# Editing a minibinder against a bacterial phospholipid-binding protein

The target is a bacterial phospholipid-binding protein of the PBP family.

Target sequence: MESMRTGRWPVGLTAALSLCCGIASAQESKEGGTAMSLRLSSPAFADQRLIPKRYTCDGQEFSPPLAWSGRPQGTQSFALIVDDPDAPDPKAPKTTWVHWVLYNLPNTVSGLPEGMASPPPGARQGLNDWKRADYGGPCPPVGQHRYFHKLYALDTVLPDLRTPTKAQLEQAMRGHILAEARLIGLYQRSP

Starting binder sequence: MSKLTEKRKEIARLMYESVMERFGQNKEVQKKFDYYMKKFEKTGDNNYYYKARYLLYEFISEQ

Predicted structure:
């Protein structure tokens, strides 16, 4: 529904109120365009909390399970970028290290399983900073690093970018982002 | 050799190549990286894998 950029009910009707509902239709409610409506979470760790070793270089390095909700009306696909701006040392960062890049996640998908073997149909992976088209886990050499899981709701399905870098995906998303959500996991290796 | 050990060998080598491409070649880092990876391959001791990765992070921090 790209023509619904104003986000109002067609004809501005708000008559559909319901006491019991979680029904969006009572609601002709406007969703989208703000980070506060789209939410990203993990059943494995809470925002601003430690990422379990299972998802890191200290364990099996499985991709973490993710879940999201609150997609704006008109969402056609999602993209996910996971990166660490604190590399190699949060007291003296030199680079943002990209851990995971996904795009064209179907608008019927509201999460990713732990240890994702292949992306959902239609979705594709881009290059992380190991030059692999997969997930790479936290492995900070010093200090506690922040791992930003950034989910984007897009008003389109992007063309086949093959295996894009973060920068190439961000360029392709420009002008198409309806909402962004983030989940920050923390990790520090044991001394 | 386990599936995880093979994955770690590949990760470390691709990381080495990425770091050298982005931050420049360094013969001392190359020698130390090769030493740690040879030990990892020979012994299966994951501490050598972590040392190889730590070496690359230290190199980044110096740039």
């Amino acid at each position: 529904m790209e023509s619904m950029r104003t986000g109002r009910w067609p004809v501005g009707l708000t008559a559909a109120l319901s006491l019991c509902c979680g029904i969006a239709s009572a609601q002709e409610s406007k969703e989208g365009g703000t980070a506060m409506s789209l939410r990203l979470s993990s059943p494995a760790f809470a925002d601003q909390r430690l990422i379990p070793k299972r998802y890191t270089c200290d364990g099996q390095e499985f991709s973490p399970p993710l879940a999201w909700s609150g997609r704006p009306q008109g969402t056609q696909s999602f993209a996910l970028i996971v990166d660490d701006p604190d590399a190699p040392d949060p007291k003296a960062p030199k680079t943002t290290w990209v851990h995971w890049v996904l795009y064209n996640l179907p608008n019927t998908v509201s999460g990713l399983p732990e240890g994702m073997a292949s992306p959902p149909p239609g979705a594709r992976q881009g290059l992380n900073d190991w030059k692999r088209a997969d997930y790479g886990g936290p492995c900070p050499p010093v200090g506690q690093h922040r791992y930003f899981h950034k989910l984007y709701a897009l008003d389109t399905v992007l063309p086949d970018l093959r295996t894009p870098t973060k920068a190439q995906l961000e360029q392709a998303m420009r002008g198409h982002i309806l909402a962004e959500a983030r989940l920050i996991g923390l990790y520090q290796r044991s001394p | 050799m386990s599936k995880l050990t093979e994955k770690r060998k590949e990760i470390a080598r691709l990381m080495y190549e990425s770091v050298m491409e982005r931050f420049g070649q360094n013969k001392e880092v190359q020698k130390k990286f090769d030493y740690y990876m040879k030990k990892f391959e020979k012994t299966g001791d994951n501490n050598y894998y972590y040392k190889a990765r730590y070496l690359l992070y230290e190199f980044i921090s110096e740039q």

All structures and binding outcomes here are computed predictions, and none comes from a laboratory measurement.

## Step 1: arginine 8 to glutamate

Changing arginine 8 to glutamate is predicted to diminish binding sharply relative to the parent, meaning the best design so far, here the starting binder. Arg8, in the binder's first helix, hydrogen-bonds to the target backbone at Cys57 and Gly59. Glutamate reverses the charge and cannot donate such bonds, which may be why this variant has no reliably modelled binding position.

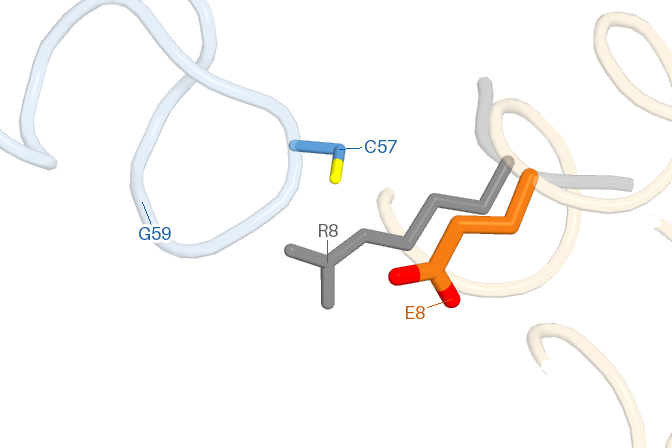
Arginine 8 to glutamate beside target Cys57 and Gly59, with the old side chain gray, the new one orange and target residues blue. Only one of the repeated predictions is pictured each time, with dashes for its possible hydrogen bonds; the discussion ignores those that don't recur across predictions.

## Step 2: serine 61 to alanine

The predicted effect of serine 61 to alanine is neutral. Near the end of the binder's third helix, either side chain only grazes target Pro88 and Lys94, so the serine hydroxyl appears to contribute little. The parent keeps Ser61.

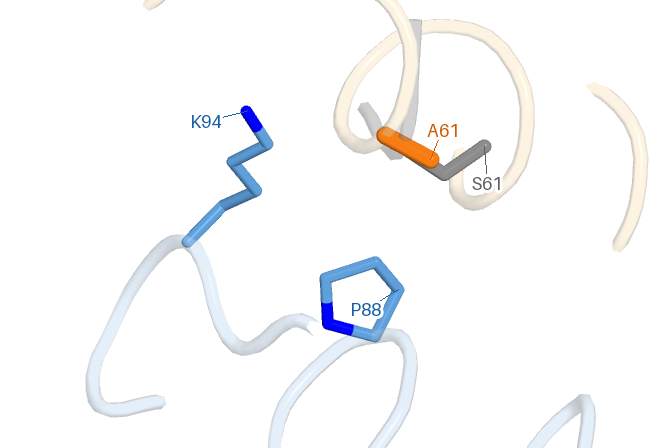
Serine 61 to alanine, with target Pro88 and Lys94.

## Step 3: arginine 8 to lysine

Editing arginine 8 to lysine gives a poorer predicted binder. Lysine preserves the positive charge, but loses the hydrogen bonds to target Cys57 and Gly59 and finds no lasting partner. Charge alone therefore seems insufficient: arginine's longer reach and flat array of hydrogen-bond donors probably suit this loop better. Arg8 stays in the binder.

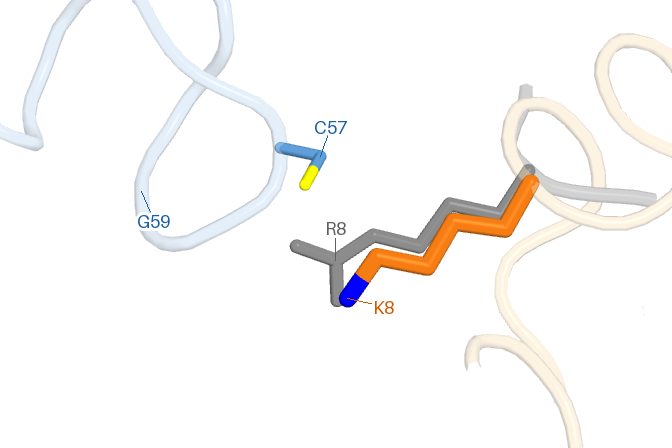
Arginine 8 to lysine, with target Cys57 and Gly59.

## Step 4: serine 18 to proline

Serine 18 to proline is predicted to be very harmful and is discarded. Binder Ser18, in the first helix, hydrogen-bonds to the backbone of target Asp129, whereas the variant cannot be placed on the target with confidence. Proline removes the hydroxyl and tends to bend helices, and either change could be responsible.

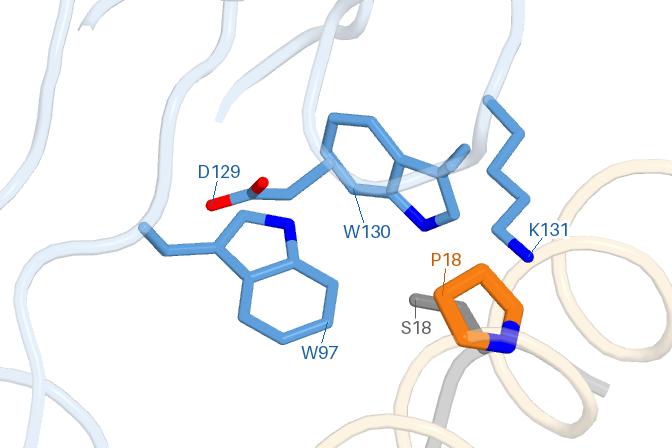
Serine 18 to proline among target Trp97, Asp129, Trp130 and Lys131.

## Step 5: isoleucine 60 to threonine

For isoleucine 60 to threonine, the predicted effect is strongly negative. Binder Ile60, in the third helix, rests against target Pro88 and Lys94, and with threonine the modelled complex becomes uncertain. A proline ring and a lysine's carbon chain offer nonpolar surface, which the smaller, more polar threonine probably covers poorly. The parent is unchanged.

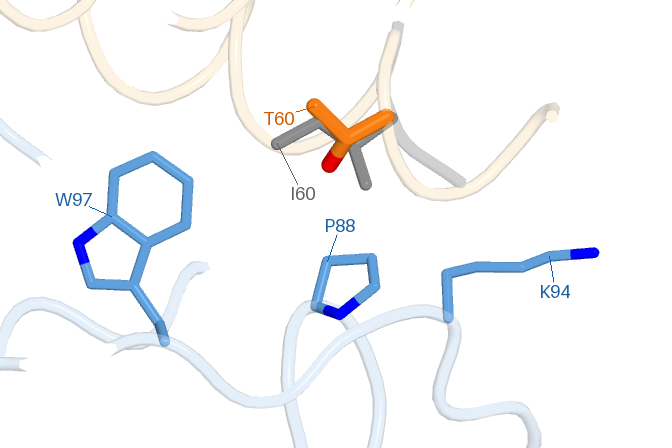
Isoleucine 60 to threonine, overlaid on the parent's pose, with target Pro88, Lys94 and Trp97.

## Step 6: isoleucine 11 to glutamate

Changing isoleucine 11 to glutamate is predicted to be harmless, though it brings no gain and is not kept. Binder Ile11, in the first helix, only brushes target Glu61 and Trp130. Glutamate forms a salt bridge with target Arg132, but sits near the like-charged Glu61, and binder Glu10 loses its own bridge to Arg132. Binder Ser18 also gains contact with target Lys131. These gains and losses plausibly cancel.

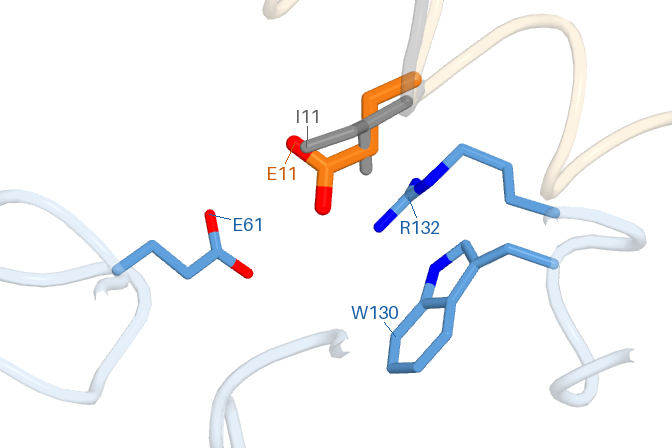
Isoleucine 11 to glutamate, with target Glu61, Trp130 and Arg132.

## Step 7: serine 18 to lysine

Serine 18 to lysine yields a much poorer predicted binder, so serine stays. Where the parent hydrogen-bonds to the backbone of target Asp129, this variant has no dependable bound arrangement. Lysine is comfortable in helices, so its failure alongside proline suggests that the site needs a compact hydrogen-bonding side chain. Repulsion from target Lys131 might add to the problem.

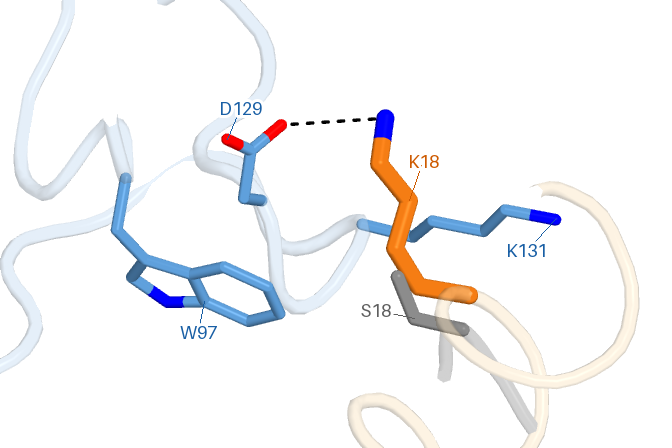
Serine 18 to lysine near target Trp97, Asp129 and Lys131.

## Step 8: leucine 14 to valine

Editing leucine 14 to valine is predicted to diminish binding greatly, and the parent stands. Binder Leu14, in the first helix, lies against target Arg132. The valine variant's placement is too uncertain for its contacts to explain the result. Valine branches right beside the backbone, so one possibility is that it puts bulk in an awkward place.

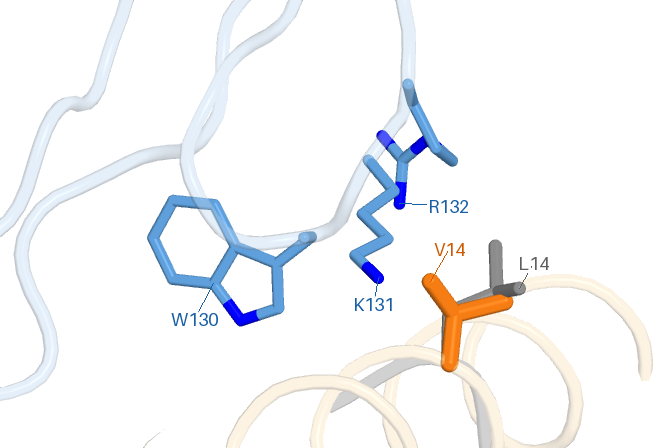
Leucine 14 to valine, with target Trp130, Lys131 and Arg132.

## Step 9: serine 18 to threonine

Serine 18 to threonine is predicted to boost binding greatly, and this variant becomes the parent. Threonine keeps the hydrogen bond to the backbone of target Asp129 and adds packing against that residue and target Trp97. Binder Ile11 and Leu14 now also settle against target Trp130, although binder Lys7 comes near the like-charged target Arg132. Unlike proline or lysine, threonine preserves the hydroxyl, and its extra methyl group likely makes the fit snugger.

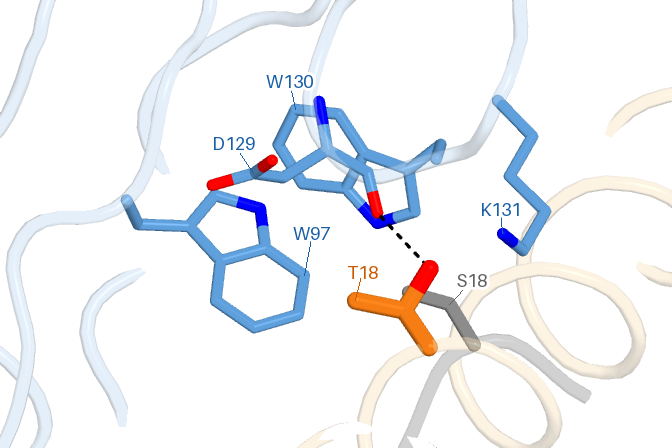
Serine 18 to threonine among target Trp97, Asp129, Trp130 and Lys131.

## Step 10: isoleucine 11 to glutamine

On the Thr18 parent, isoleucine 11 to glutamine has a strongly negative predicted effect and is dropped. Glutamine still contacts target Trp130 and adds a hydrogen bond to target Glu61, while binder Lys7 no longer sits near target Arg132. Those contacts alone do not explain the loss. Perhaps a nonpolar side chain matters now that position 11 presses against Trp130, whereas glutamate was tolerated when the two hardly met.

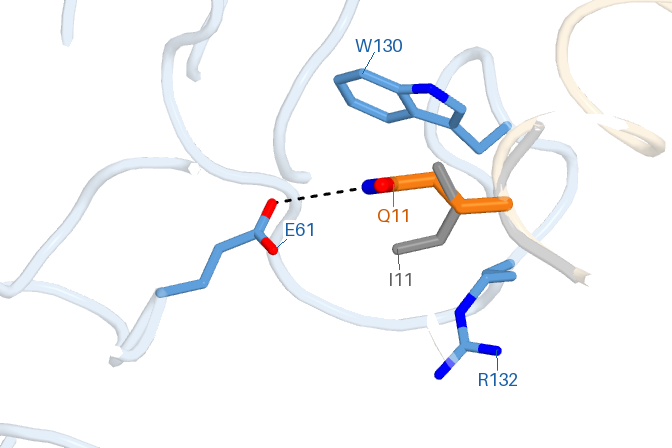
Isoleucine 11 to glutamine, with target Glu61, Trp130 and Arg132.

## Step 11: tyrosine 54 to leucine

Tyrosine 54 to leucine leaves predicted binding about level and is not adopted. In this parent, Tyr54 in the third helix lies against target Pro141 and hydrogen-bonds to target Arg189, while leucine scarcely reaches Pro141. Binder Arg8 also loses its bond to target Cys57, and binder Leu14 its packing on target Trp130. Evidently a modelled contact can disappear at little predicted cost.

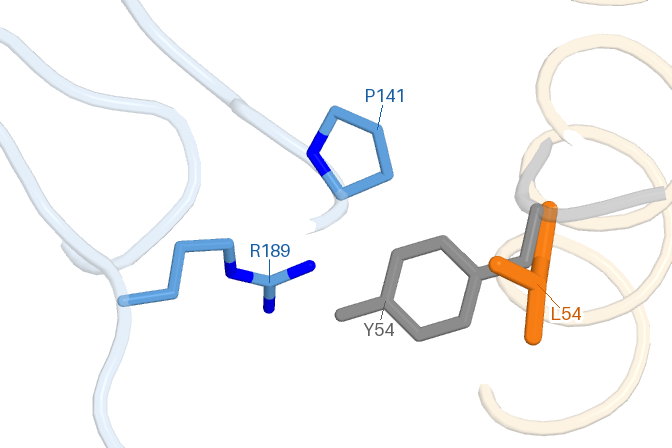
Tyrosine 54 to leucine beside target Pro141 and Arg189.

## Step 12: tyrosine 50 to phenylalanine

Changing tyrosine 50 to phenylalanine gives a better predicted binder, so the new parent carries both Thr18 and Phe50. The ring, on the third helix, still sits against target Cys57, Cys139 and Arg189. Its hydrogen bond to the Cys57 backbone disappears, as does the packing of binder Leu14 on target Trp130. Burying a hydroxyl means stripping water from it, and tyrosine's hydrogen bond may not have repaid that cost.

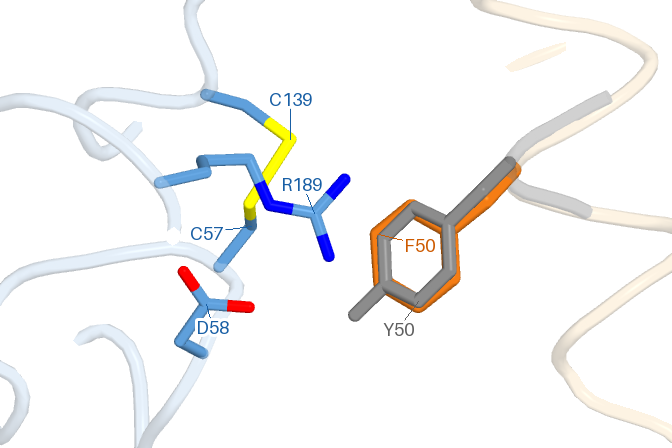
Tyrosine 50 to phenylalanine, with target Cys57, Asp58, Cys139 and Arg189.

## Step 13: isoleucine 11 to glutamine

Repeated on the parent with Phe50, isoleucine 11 to glutamine is predicted to be harmful, and isoleucine stays. Glutamine again hydrogen-bonds to target Glu61, but this time gives up the packing on target Trp130. Binder Glu17 loses contact with target Lys131, and binder Lys7 is no longer close to target Arg132. Both glutamine results suggest that, with Thr18 in the binder, a polar bond is a poor substitute for nonpolar packing here.

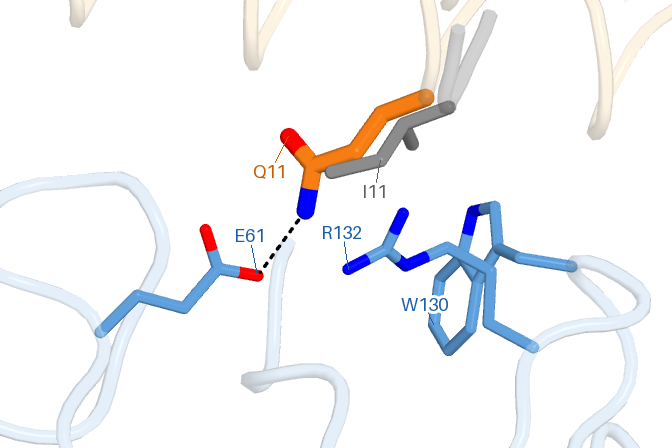
Isoleucine 11 to glutamine near target Glu61, Trp130 and Arg132.

## Step 14: phenylalanine 50 to asparagine

Phenylalanine 50 to asparagine makes a far poorer predicted binder and is rejected. The ring's contacts with target Cys57, Cys139 and Arg189 vanish, and the short, polar asparagine makes no stable ones in their place. Taken with the tyrosine comparison, this points to broad nonpolar surface as the thing position 50 supplies.

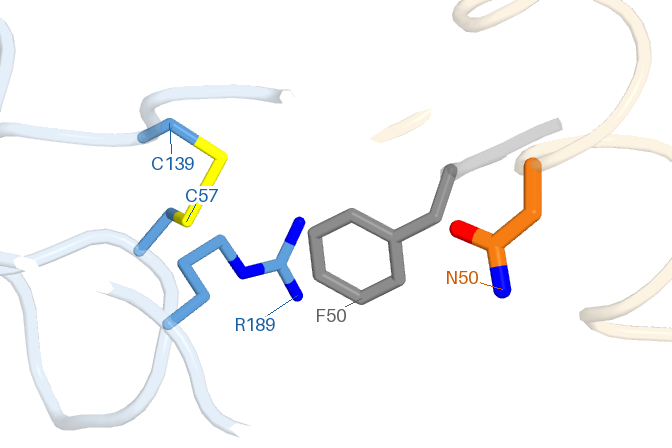
Phenylalanine 50 to asparagine, with target Cys57, Cys139 and Arg189.

## Step 15: tyrosine 54 to asparagine

The edit of tyrosine 54 to asparagine is predicted to be harmless, without improving on the parent, which keeps tyrosine. Packing against target Pro141 dwindles to a glancing touch. Since both nonpolar leucine and polar asparagine are tolerated, this ring appears much less important than the one at binder position 50.

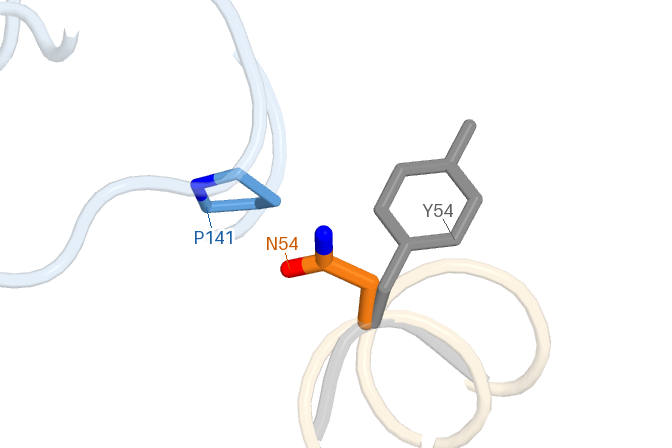
Tyrosine 54 to asparagine beside target Pro141.

## Step 16: glutamate 17 to leucine

With glutamate 17 to leucine, predicted binding hardly changes, and the parent is retained. Binder Glu17, in the first helix, leans on target Lys131, which leucine only skims. Neither that contact nor the negative charge seems essential, perhaps because binder Glu21 already offers Lys131 a salt bridge.

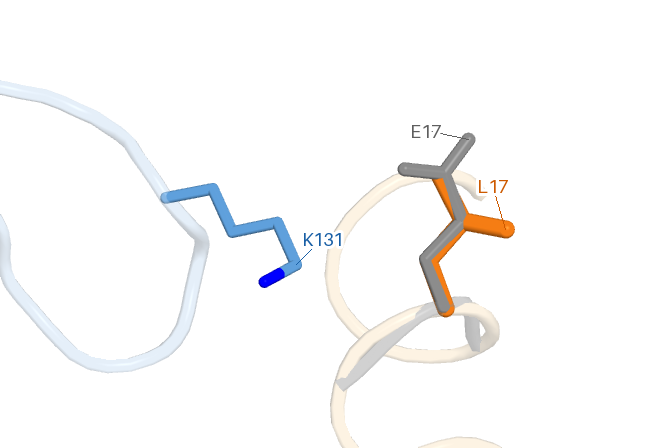
Glutamate 17 to leucine beside target Lys131.

## Step 17: leucine 14 to glycine

The predicted effect of leucine 14 to glycine is positive, and the edit is carried forward. In this parent, leucine lies against target Lys131 and Arg132, whereas glycine makes only faint contact with target Asp129, Trp130 and Lys131. The contacts do not explain the gain, and glycine usually destabilizes helices. Removing the side chain may let the helix sit more comfortably against the target loop, which valine's branch could have crowded, although valine was tried on an earlier parent.

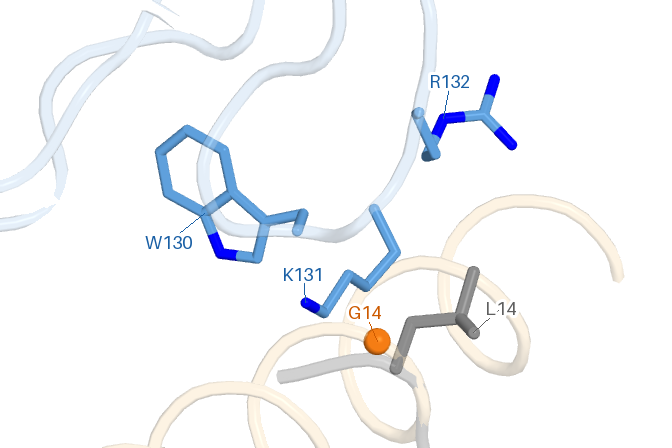
Leucine 14 to glycine, with target Trp130, Lys131 and Arg132.

## The final design

The best design overall combines serine 18 to threonine, tyrosine 50 to phenylalanine and leucine 14 to glycine. It is a far better predicted binder than the starting design, and its interface is modelled with confidence.

Final binder sequence: MSKLTEKRKEIARGMYETVMERFGQNKEVQKKFDYYMKKFEKTGDNNYYFKARYLLYEFISEQ

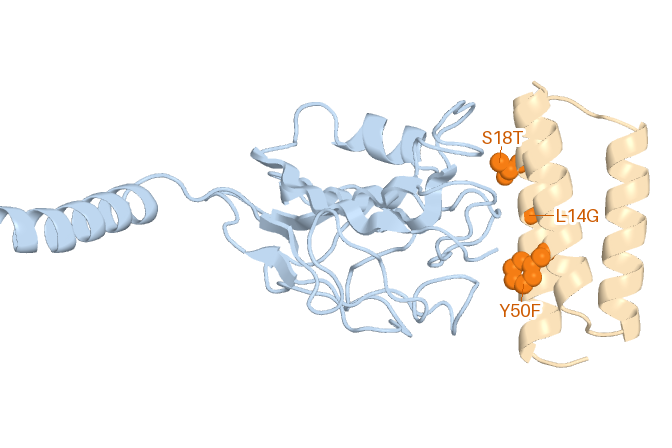
The whole final complex, with the target pale blue, the binder pale orange and side chains that differ from the start as orange spheres.

## What this target wants from a binder

The predictions favor a binder whose first and third helices fit closely against a site made mostly of target loops. On the first helix, they favor arginine at position 8 to bond with the target backbone at Cys57, and threonine at 18 to bond with the backbone of target Asp129 while touching target Trp97. With that threonine present, nonpolar isoleucine at 11 suits target Trp130, and glycine is preferred to leucine at 14. On the third helix, they favor phenylalanine at 50 against target Cys57, Cys139 and Arg189, and isoleucine at 60 against target Pro88 and Lys94.

The final model also has salt bridges from binder Glu10, Glu21 and Arg22 to target Arg132, Lys131 and Asp129, respectively, and packing by binder Met15, Val19, Phe23, Arg53 and Tyr57. These positions are unedited, so their importance is untested. Binder positions 17, 54 and 61 tolerate the edits tried.

The predictions argue against glutamate or lysine at binder position 8, proline or lysine at 18, valine at 14, glutamine at 11, and small polar side chains at 50 or 60. Across these steps, they tend to favor well-fitted nonpolar surface over an added hydrogen bond or salt bridge.